# An antibody Fv against a Siminovitchia DUF309 domain-containing protein

Target sequence: MIYPFSYIQFLCHFHGDRDYFECHEVLEEHWKKSGMERSSIWVGLIQVAASLYHYRRGNMRGAVKLLTRALESLSKKRSELHALGINYSQLMEILQKSLKHMKKSRLYTAIDLPIQDAELLVICKERVRRHGSSWGRLDDVWDEGIVHKHLAKTHEKKTVIQPKQ

Starting Fv: VH: EVQLVESGGGLVQPGRSLRLSCAASGFTFSDYYMHWARQVPGKGLEWVSGISWSEKYTEYADSVKGRFAMSRDNAKNSLYLEMNSLRTEDTALYYCAKDDFDLLEGSDYGLDVWGQGTTVTVSS VL: DIQMTQSPSSLSASVGDRVTITCRASQSISNYLSWYQQKPGKAPKLLINSDNDLGSGVPPWFSGSGSGTDFTLTISSLQPEDFATYYCQQYSSYPFTFGQGTKVEIK

The predicted pose of the binder on its target:
Amino acid sequence: MIYPFSYIQFLCHFHGDRDYFECHEVLEEHWKKSGMERSSIWVGLIQVAASLYHYRRGNMRGAVKLLTRALESLSKKRSELHALGINYSQLMEILQKSLKHMKKSRLYTAIDLPIQDAELLVICKERVRRHGSSWGRLDDVWDEGIVHKHLAKTHEKKTVIQPKQ
Amino acid sequence: EVQLVESGGGLVQPGRSLRLSCAASGFTFSDYYMHWARQVPGKGLEWVSGISWSEKYTEYADSVKGRFAMSRDNAKNSLYLEMNSLRTEDTALYYCAKDDFDLLEGSDYGLDVWGQGTTVTVSS
Amino acid sequence: DIQMTQSPSSLSASVGDRVTITCRASQSISNYLSWYQQKPGKAPKLLINSDNDLGSGVPPWFSGSGSGTDFTLTISSLQPEDFATYYCQQYSSYPFTFGQGTKVEIK
Repeated sequence: MIYPFSYIQFLCHFHGDRDYFECHEVLEEHWKKSGMERSSIWVGLIQVAASLYHYRRGNMRGAVKLLTRALESLSKKRSELHALGINYSQLMEILQKSLKHMKKSRLYTAIDLPIQDAELLVICKERVRRHGSSWGRLDDVWDEGIVHKHLAKTHEKKTVIQPKQ
Repeated sequence: EVQLVESGGGLVQPGRSLRLSCAASGFTFSDYYMHWARQVPGKGLEWVSGISWSEKYTEYADSVKGRFAMSRDNAKNSLYLEMNSLRTEDTALYYCAKDDFDLLEGSDYGLDVWGQGTTVTVSS
Repeated sequence: DIQMTQSPSSLSASVGDRVTITCRASQSISNYLSWYQQKPGKAPKLLINSDNDLGSGVPPWFSGSGSGTDFTLTISSLQPEDFATYYCQQYSSYPFTFGQGTKVEIK
């Protein structure tokens, strides 16, 4: 099984240290190298992580917007999700449940992506363990450096926020 | 106030070169993808090229690929278009445009700010 | 390259009319489409994307809809300032491409 290294890094951050900012960073770099297609599966996966980034920070409007877009895009990519070792039906169910919780203003709860490729899962779990974390934490250890990473990193872009509505 | 101001247009002969500049202000220039577009007389709008935050990734319309080179200087808030081997069909009003795309914030309005344009005329 | 075909190429309308402009992509662009307004001698102005996200200062009588290959811009009650040329643009894949334009003229 050959998966892009950036995708493995994404999965490890997503399920390990829950560093959603880094999830976005590593896959965005891969997306750029892959031609910057805005309809790409990479954009959909990035939007899942970006949604959880905003959810954990209390930006419910941003979280809902991003997850809604991710669901719309990823729902059309069953075979591509399968090729990435993800169970399509379980993913849709998990994301829809998370969206429902966001819309009800429930407190942030981590989710796990439904990886169905056992070899991929083993590789990712070993990598997470070697970097000193544990896979699938539901009770995030509060780490302000991770939660607010965008604000703490000086070399990454700080976009001018312009409300569209 | 977000502003884009193009310069460097003019009259040139076919086969010659020209360099366009775009001065940006009112936003953190280095955070955004930037684009060139043009409007050829008798035709509508045509996208010409785009460039990523870091200048690392560029894309071009087929009609200009291999002849035009887009670059940026984030320290000077400036965007450039080097136009080589110019042809009469390159005659157009050239616009610089800001991309509102941001994966983390979820912005994707497309080209949300445009400059006034600079005219390039390629004729013998 | 993805071709964007607008319809109609031009139309005449009166103030207060409902105006509909369509844009068809030669292949699926999901929902990565935006609409621009251009008045003579002016730069294009971003109006709206297919999600009804309005551009800065765009009046509420503009709306957009569609997904996949078929998209619509609707002006629910045409105002005097809305006589202009309208363009759709796909931003799904490179090269980005515009429709040929639709000129909306006063009747």

The site on this DUF309 protein combines helices and loops. Its helices present hydrophobic residues, including F21, W31, V43, I46, A50 and Y53, along with acidic E28 and E29 and basic K32, K65 and R69. One loop carries M36, E37, R38 and S39, and another forms the C-terminal tail.

Binder residues are marked HC (heavy chain) or LC (light chain), and unmarked residues belong to the target. Numbering is sequential along each chain. All structures and outcomes here are computed predictions, untested by experiment. Each round is compared with the template, the best design so far.

## The CDR3 loops

Round 1 changes L to V at HC position 104, in CDR-H3. The leucine nestles among F21, H24, A50, Y53 and H150, and its backbone hydrogen-bonds to H54. Predicted binding is greatly reduced. The variant cannot be placed reliably on the target, but the shorter, β-branched valine probably fails to fill this pocket.

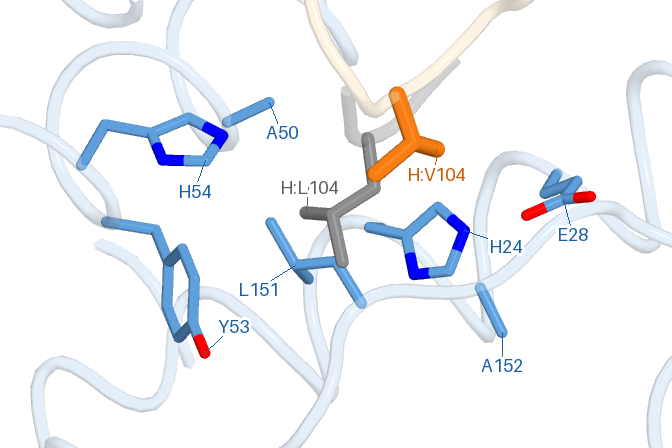
L to V at HC position 104, with the old side chain gray, the new one orange and target residues, including H24, A50, Y53 and H54, blue. In every panel, a dashed line is a polar contact in that particular model; the text goes by what most predictions agree on, which may be fewer bonds.

Round 2 pairs D to Q at HC position 112 with S to Y at LC position 93. The aspartate has no stable partner, and the serine grazes E37. The pair is predicted to be neutral, and the template stays. The glutamine remains unengaged, while the tyrosine rests against S39, apparently adding little.

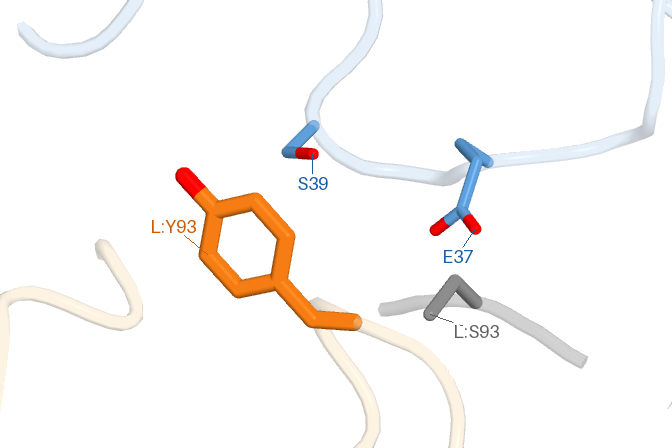
S to Y at LC position 93, with target E37 and S39.

Round 3 makes S to T at HC position 107 and F to W at LC position 96. The serine makes no lasting contact, and the phenylalanine lies against R38. This variant is predicted to bind better and becomes the template. The threonine brushes K65, and the tryptophan stays on R38. Salt bridges form from HC D108 to R38 and from LC D51 to K65, and HC Y57 hydrogen-bonds to E29. The larger, electron-rich indole may suit arginine better, although either mutation could be responsible.

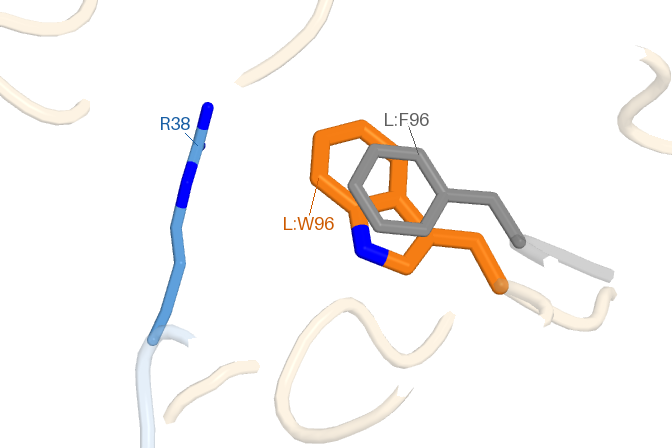
F to W at LC position 96, with target R38.

Round 4 combines D to E at HC position 102 with S to A at LC position 28. The original residues just reach K157 and K76, respectively. The combination is predicted to be deleterious. The alanine still skims K76, but the glutamate sits near E28, and the Fv shifts, losing the bonds from HC Y57 to E29 and LC D51 to K65. Repulsion between the carboxylates is a plausible cause.

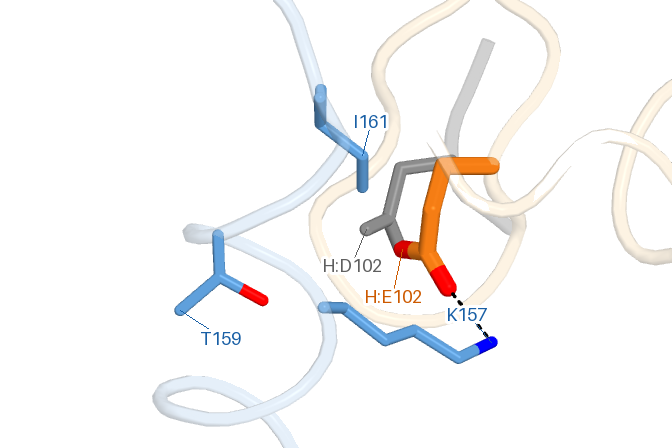
D to E at HC position 102, with target K157, T159 and I161.

Round 5 changes F to Q at HC position 101, whose ring contacts W31 and R38. Predicted binding is reduced. Glutamine reaches both residues, but the Fv moves and LC Y32 loses its hydrogen bond to the R38 backbone. A flexible amide likely replaces an aromatic face poorly beside tryptophan and arginine.

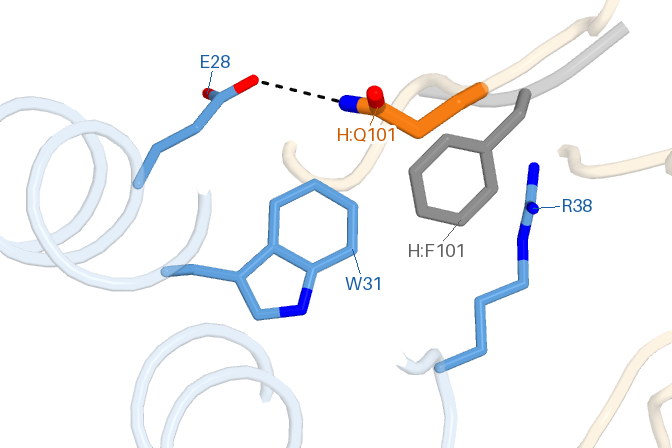
F to Q at HC position 101, with target E28, W31 and R38.

Round 6 introduces L to K at HC position 104 and Y to D at LC position 32. The leucine occupies the pocket around F21 and Y53, while the tyrosine lies along R38 and S39 and bonds to the R38 backbone. The variant is predicted to bind far worse, and no dependable model of the complex emerges. Burying a charge in a hydrophobic pocket is probably costly, though the lost tyrosine may also count.

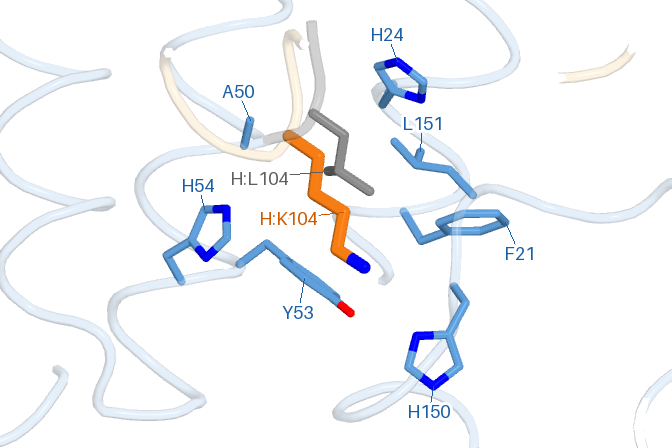
L to K at HC position 104, with target F21, H24, A50, Y53 and H54.

## The charged helices and the R38 loop

Round 7 makes Y to F at HC position 57 and L to V at HC position 103. The tyrosine hydrogen-bonds to E29 and covers K32, K33 and M36. The leucine meets E28, W31, V43 and I46. Together the mutations are predicted to be strongly deleterious. Phenylalanine preserves the packing but cannot bond to E29, and valine reaches only I46 and Q47. Either the missing hydroxyl or the shortened side chain could explain the loss.

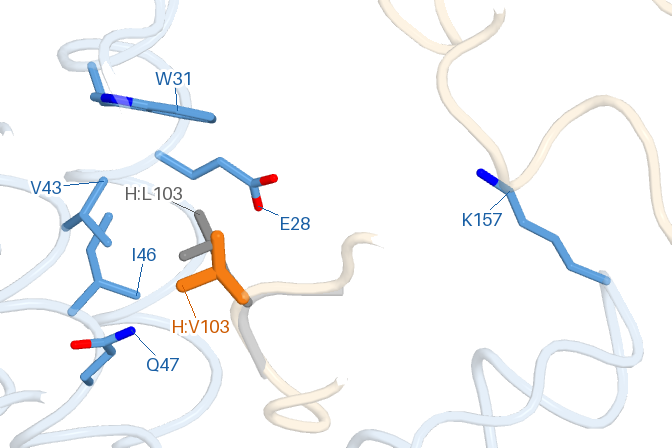
L to V at HC position 103, with target E28, W31, V43, I46 and Q47.

Round 8 changes D to Y at LC position 51 and Y to Q at LC position 91. The aspartate forms salt bridges with K65 and R69, and the tyrosine flanks R38. Predicted binding is sharply reduced. In a displaced pose, the new tyrosine only grazes R69, the glutamine hardly meets R38, and HC D108 loses its salt bridge to R38. Poorer charge pairing and thinner aromatic cover may both contribute.

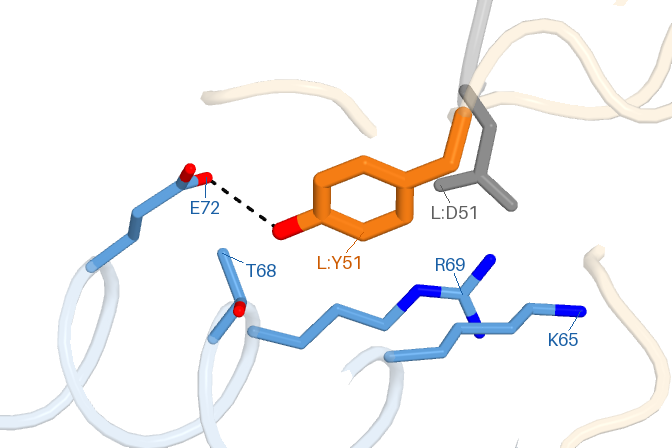
D to Y at LC position 51, with target K65, T68, R69 and E72.

Round 9 tries Y to I at HC position 57, replacing the tyrosine that engages E29, K32, K33 and M36. This Fv is predicted to bind much worse, leaving the round 3 template in place. Isoleucine finds no stable contact, the pose changes, and LC Y32 releases R38. A broad ring seems to span these long side chains in a way that a compact, branched residue cannot.

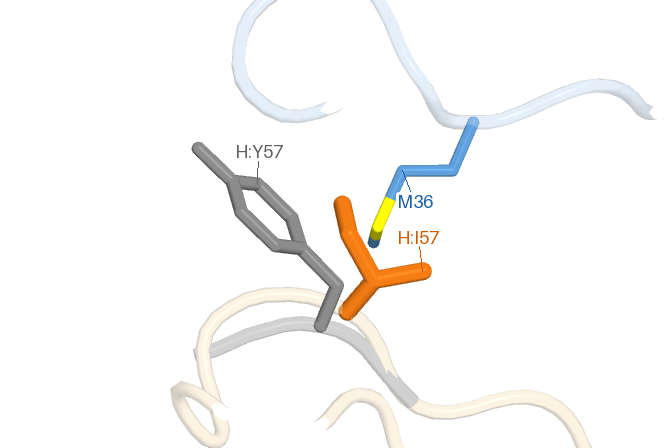
Y to I at HC position 57, with target M36 and the old binder superimposed on the new pose.

Round 10 pairs Y to F at HC position 33 with S to N at LC position 92. In the template, the tyrosine bonds to E28 and touches W31, and the serine hydrogen-bonds to S39. Predicted binding is improved, and both mutations enter the template. As the Fv repositions, phenylalanine contacts W31 and M36, while asparagine bonds to S39 and makes a main-chain hydrogen bond with the R38 backbone. HC K56 gains a salt bridge to E29, and LC D51 loses its bridge to K65. Closer pairing with the loop may help, but the two mutations' effects cannot be separated.

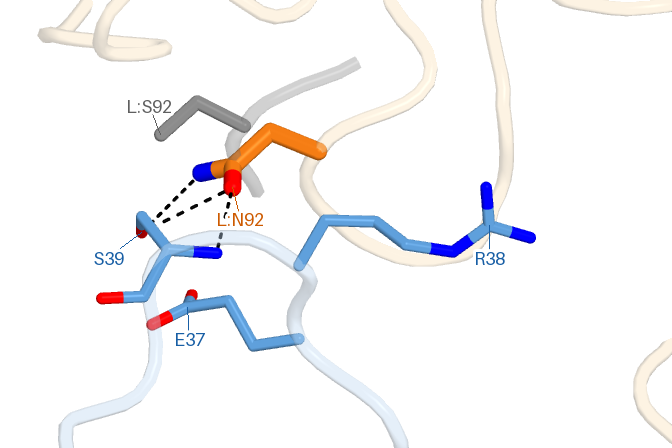
S to N at LC position 92, with target E37, R38 and S39.

Round 11 changes S to M at LC position 93, where serine now hydrogen-bonds to E37. Predicted binding is unchanged, so serine stays. Methionine leans on E37 instead, perhaps an even trade. As in round 2, this position appears tolerant.

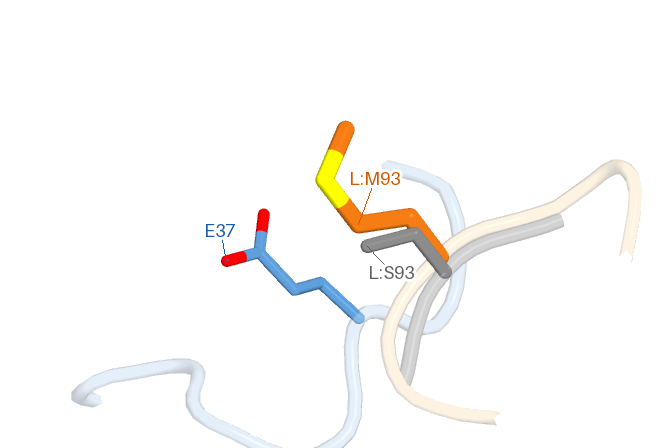
S to M at LC position 93, with target E37.

## The flanks of the site and the C-terminal tail

Round 12 makes D to F at HC position 112, where aspartate still lacks a consistent partner. The mutation is predicted to be neutral and is not kept. Phenylalanine also fails to engage the target, which probably explains why such different chemistry matters so little.

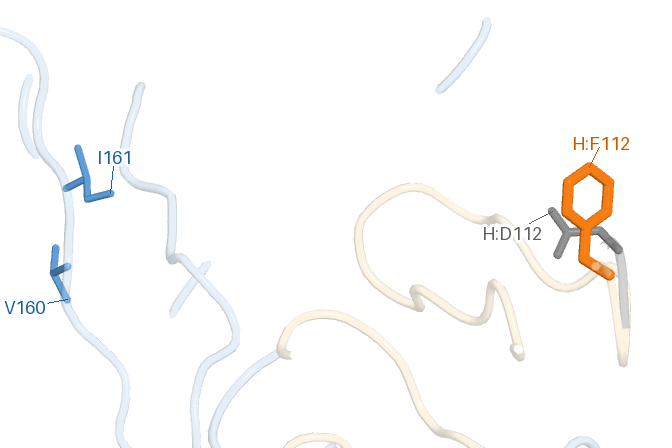
D to F at HC position 112, with target V160 and I161.

Round 13 changes W to E at HC position 53, whose indole rests on E28. The mutation is predicted to be beneficial and joins the template. Glutamate forms a salt bridge with K32, which seems to outweigh its closeness to the negative E28. New contacts with the tail, from HC D102 to K157 and HC Y109 to I161, may also help.

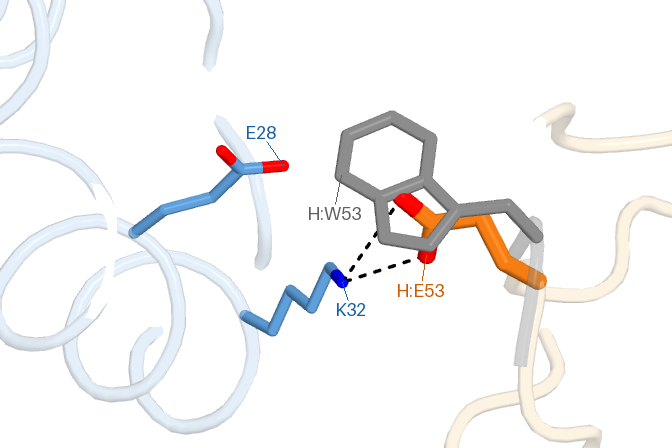
W to E at HC position 53, with target E28 and K32.

Round 14 combines Y to H at LC position 32 with D to R at LC position 51. The tyrosine holds R38 and S39, whereas the aspartate no longer has a regular partner. Predicted binding is essentially unchanged, and the template stands. Histidine retains the packing without the hydrogen bond, suggesting that a ring can suffice. Arginine approaches the like-charged R69, perhaps cheaply because no salt bridge remains to be broken.

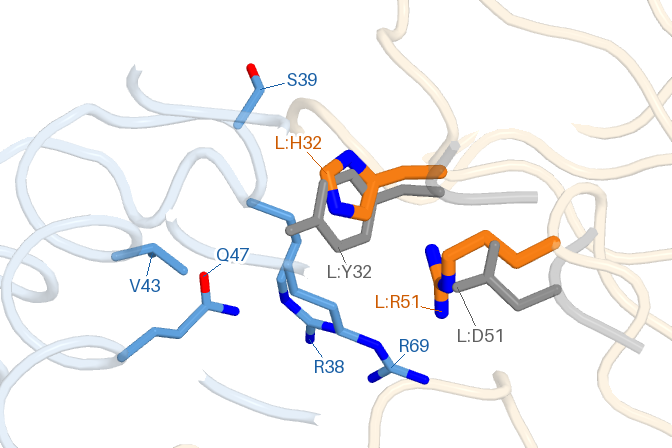
Y to H at LC position 32 and D to R at LC position 51, with target R38, S39 and R69.

Round 15 introduces Y to S at HC position 109 and D to R at LC position 53. The tyrosine contacts I161, and the aspartate lightly brushes R69 and the tail from I161 to K164. The pair is predicted to be neutral and is not adopted. Serine lets go of I161, and arginine comes near R69. These contacts do not explain the absence of a penalty.

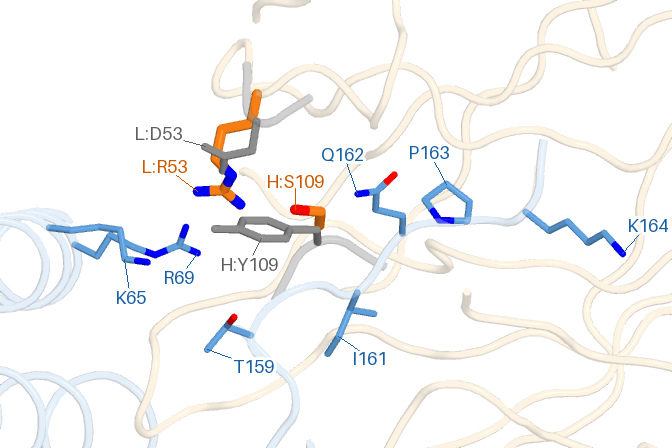
D to R at LC position 53 and Y to S at HC position 109, with target K65, R69 and I161 to K164.

## The interface as a whole

The best design is the round 13 template, predicted to bind far better than the starting Fv. Its new residues are HC F33, HC E53, HC T107, LC N92 and LC W96.

Final Fv: VH: EVQLVESGGGLVQPGRSLRLSCAASGFTFSDYFMHWARQVPGKGLEWVSGISESEKYTEYADSVKGRFAMSRDNAKNSLYLEMNSLRTEDTALYYCAKDDFDLLEGTDYGLDVWGQGTTVTVSS VL: DIQMTQSPSSLSASVGDRVTITCRASQSISNYLSWYQQKPGKAPKLLINSDNDLGSGVPPWFSGSGSGTDFTLTISSLQPEDFATYYCQQYNSYPWTFGQGTKVEIK

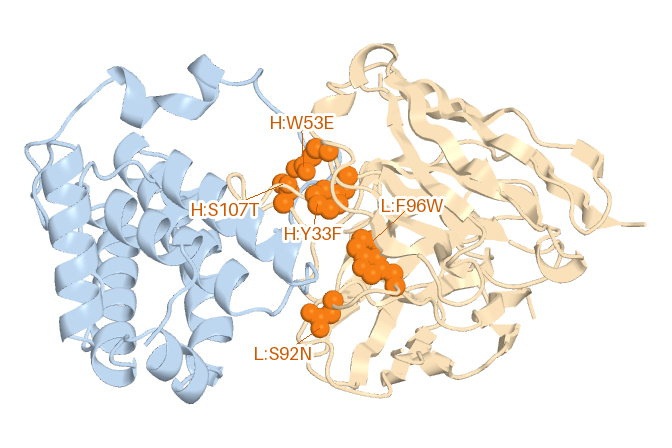
The final complex, with the target pale blue, the binder pale orange and side chains that differ from the start as orange spheres.

The predictions favor leucine at HC position 104 for the hydrophobic pocket and, less certainly, at HC position 103 against V43 and I46. They favor surrounding R38 with rings (HC F101, LC W96, and tyrosine or histidine at LC position 32) and carboxylates (HC D99 and HC D108), while LC N92 hydrogen-bonds to the same loop. Around K32, they favor tyrosine at HC position 57 and glutamate at HC position 53. Of the retained mutations, only that glutamate is tested alone.

The predictions argue against valine or lysine in place of the pocket leucine, against removing the ring at HC position 57 or 101, and tentatively against bringing an acid near E28 without a compensating salt bridge. LC position 93 and HC position 112 tolerate the substitutions tried but offer no predicted gain.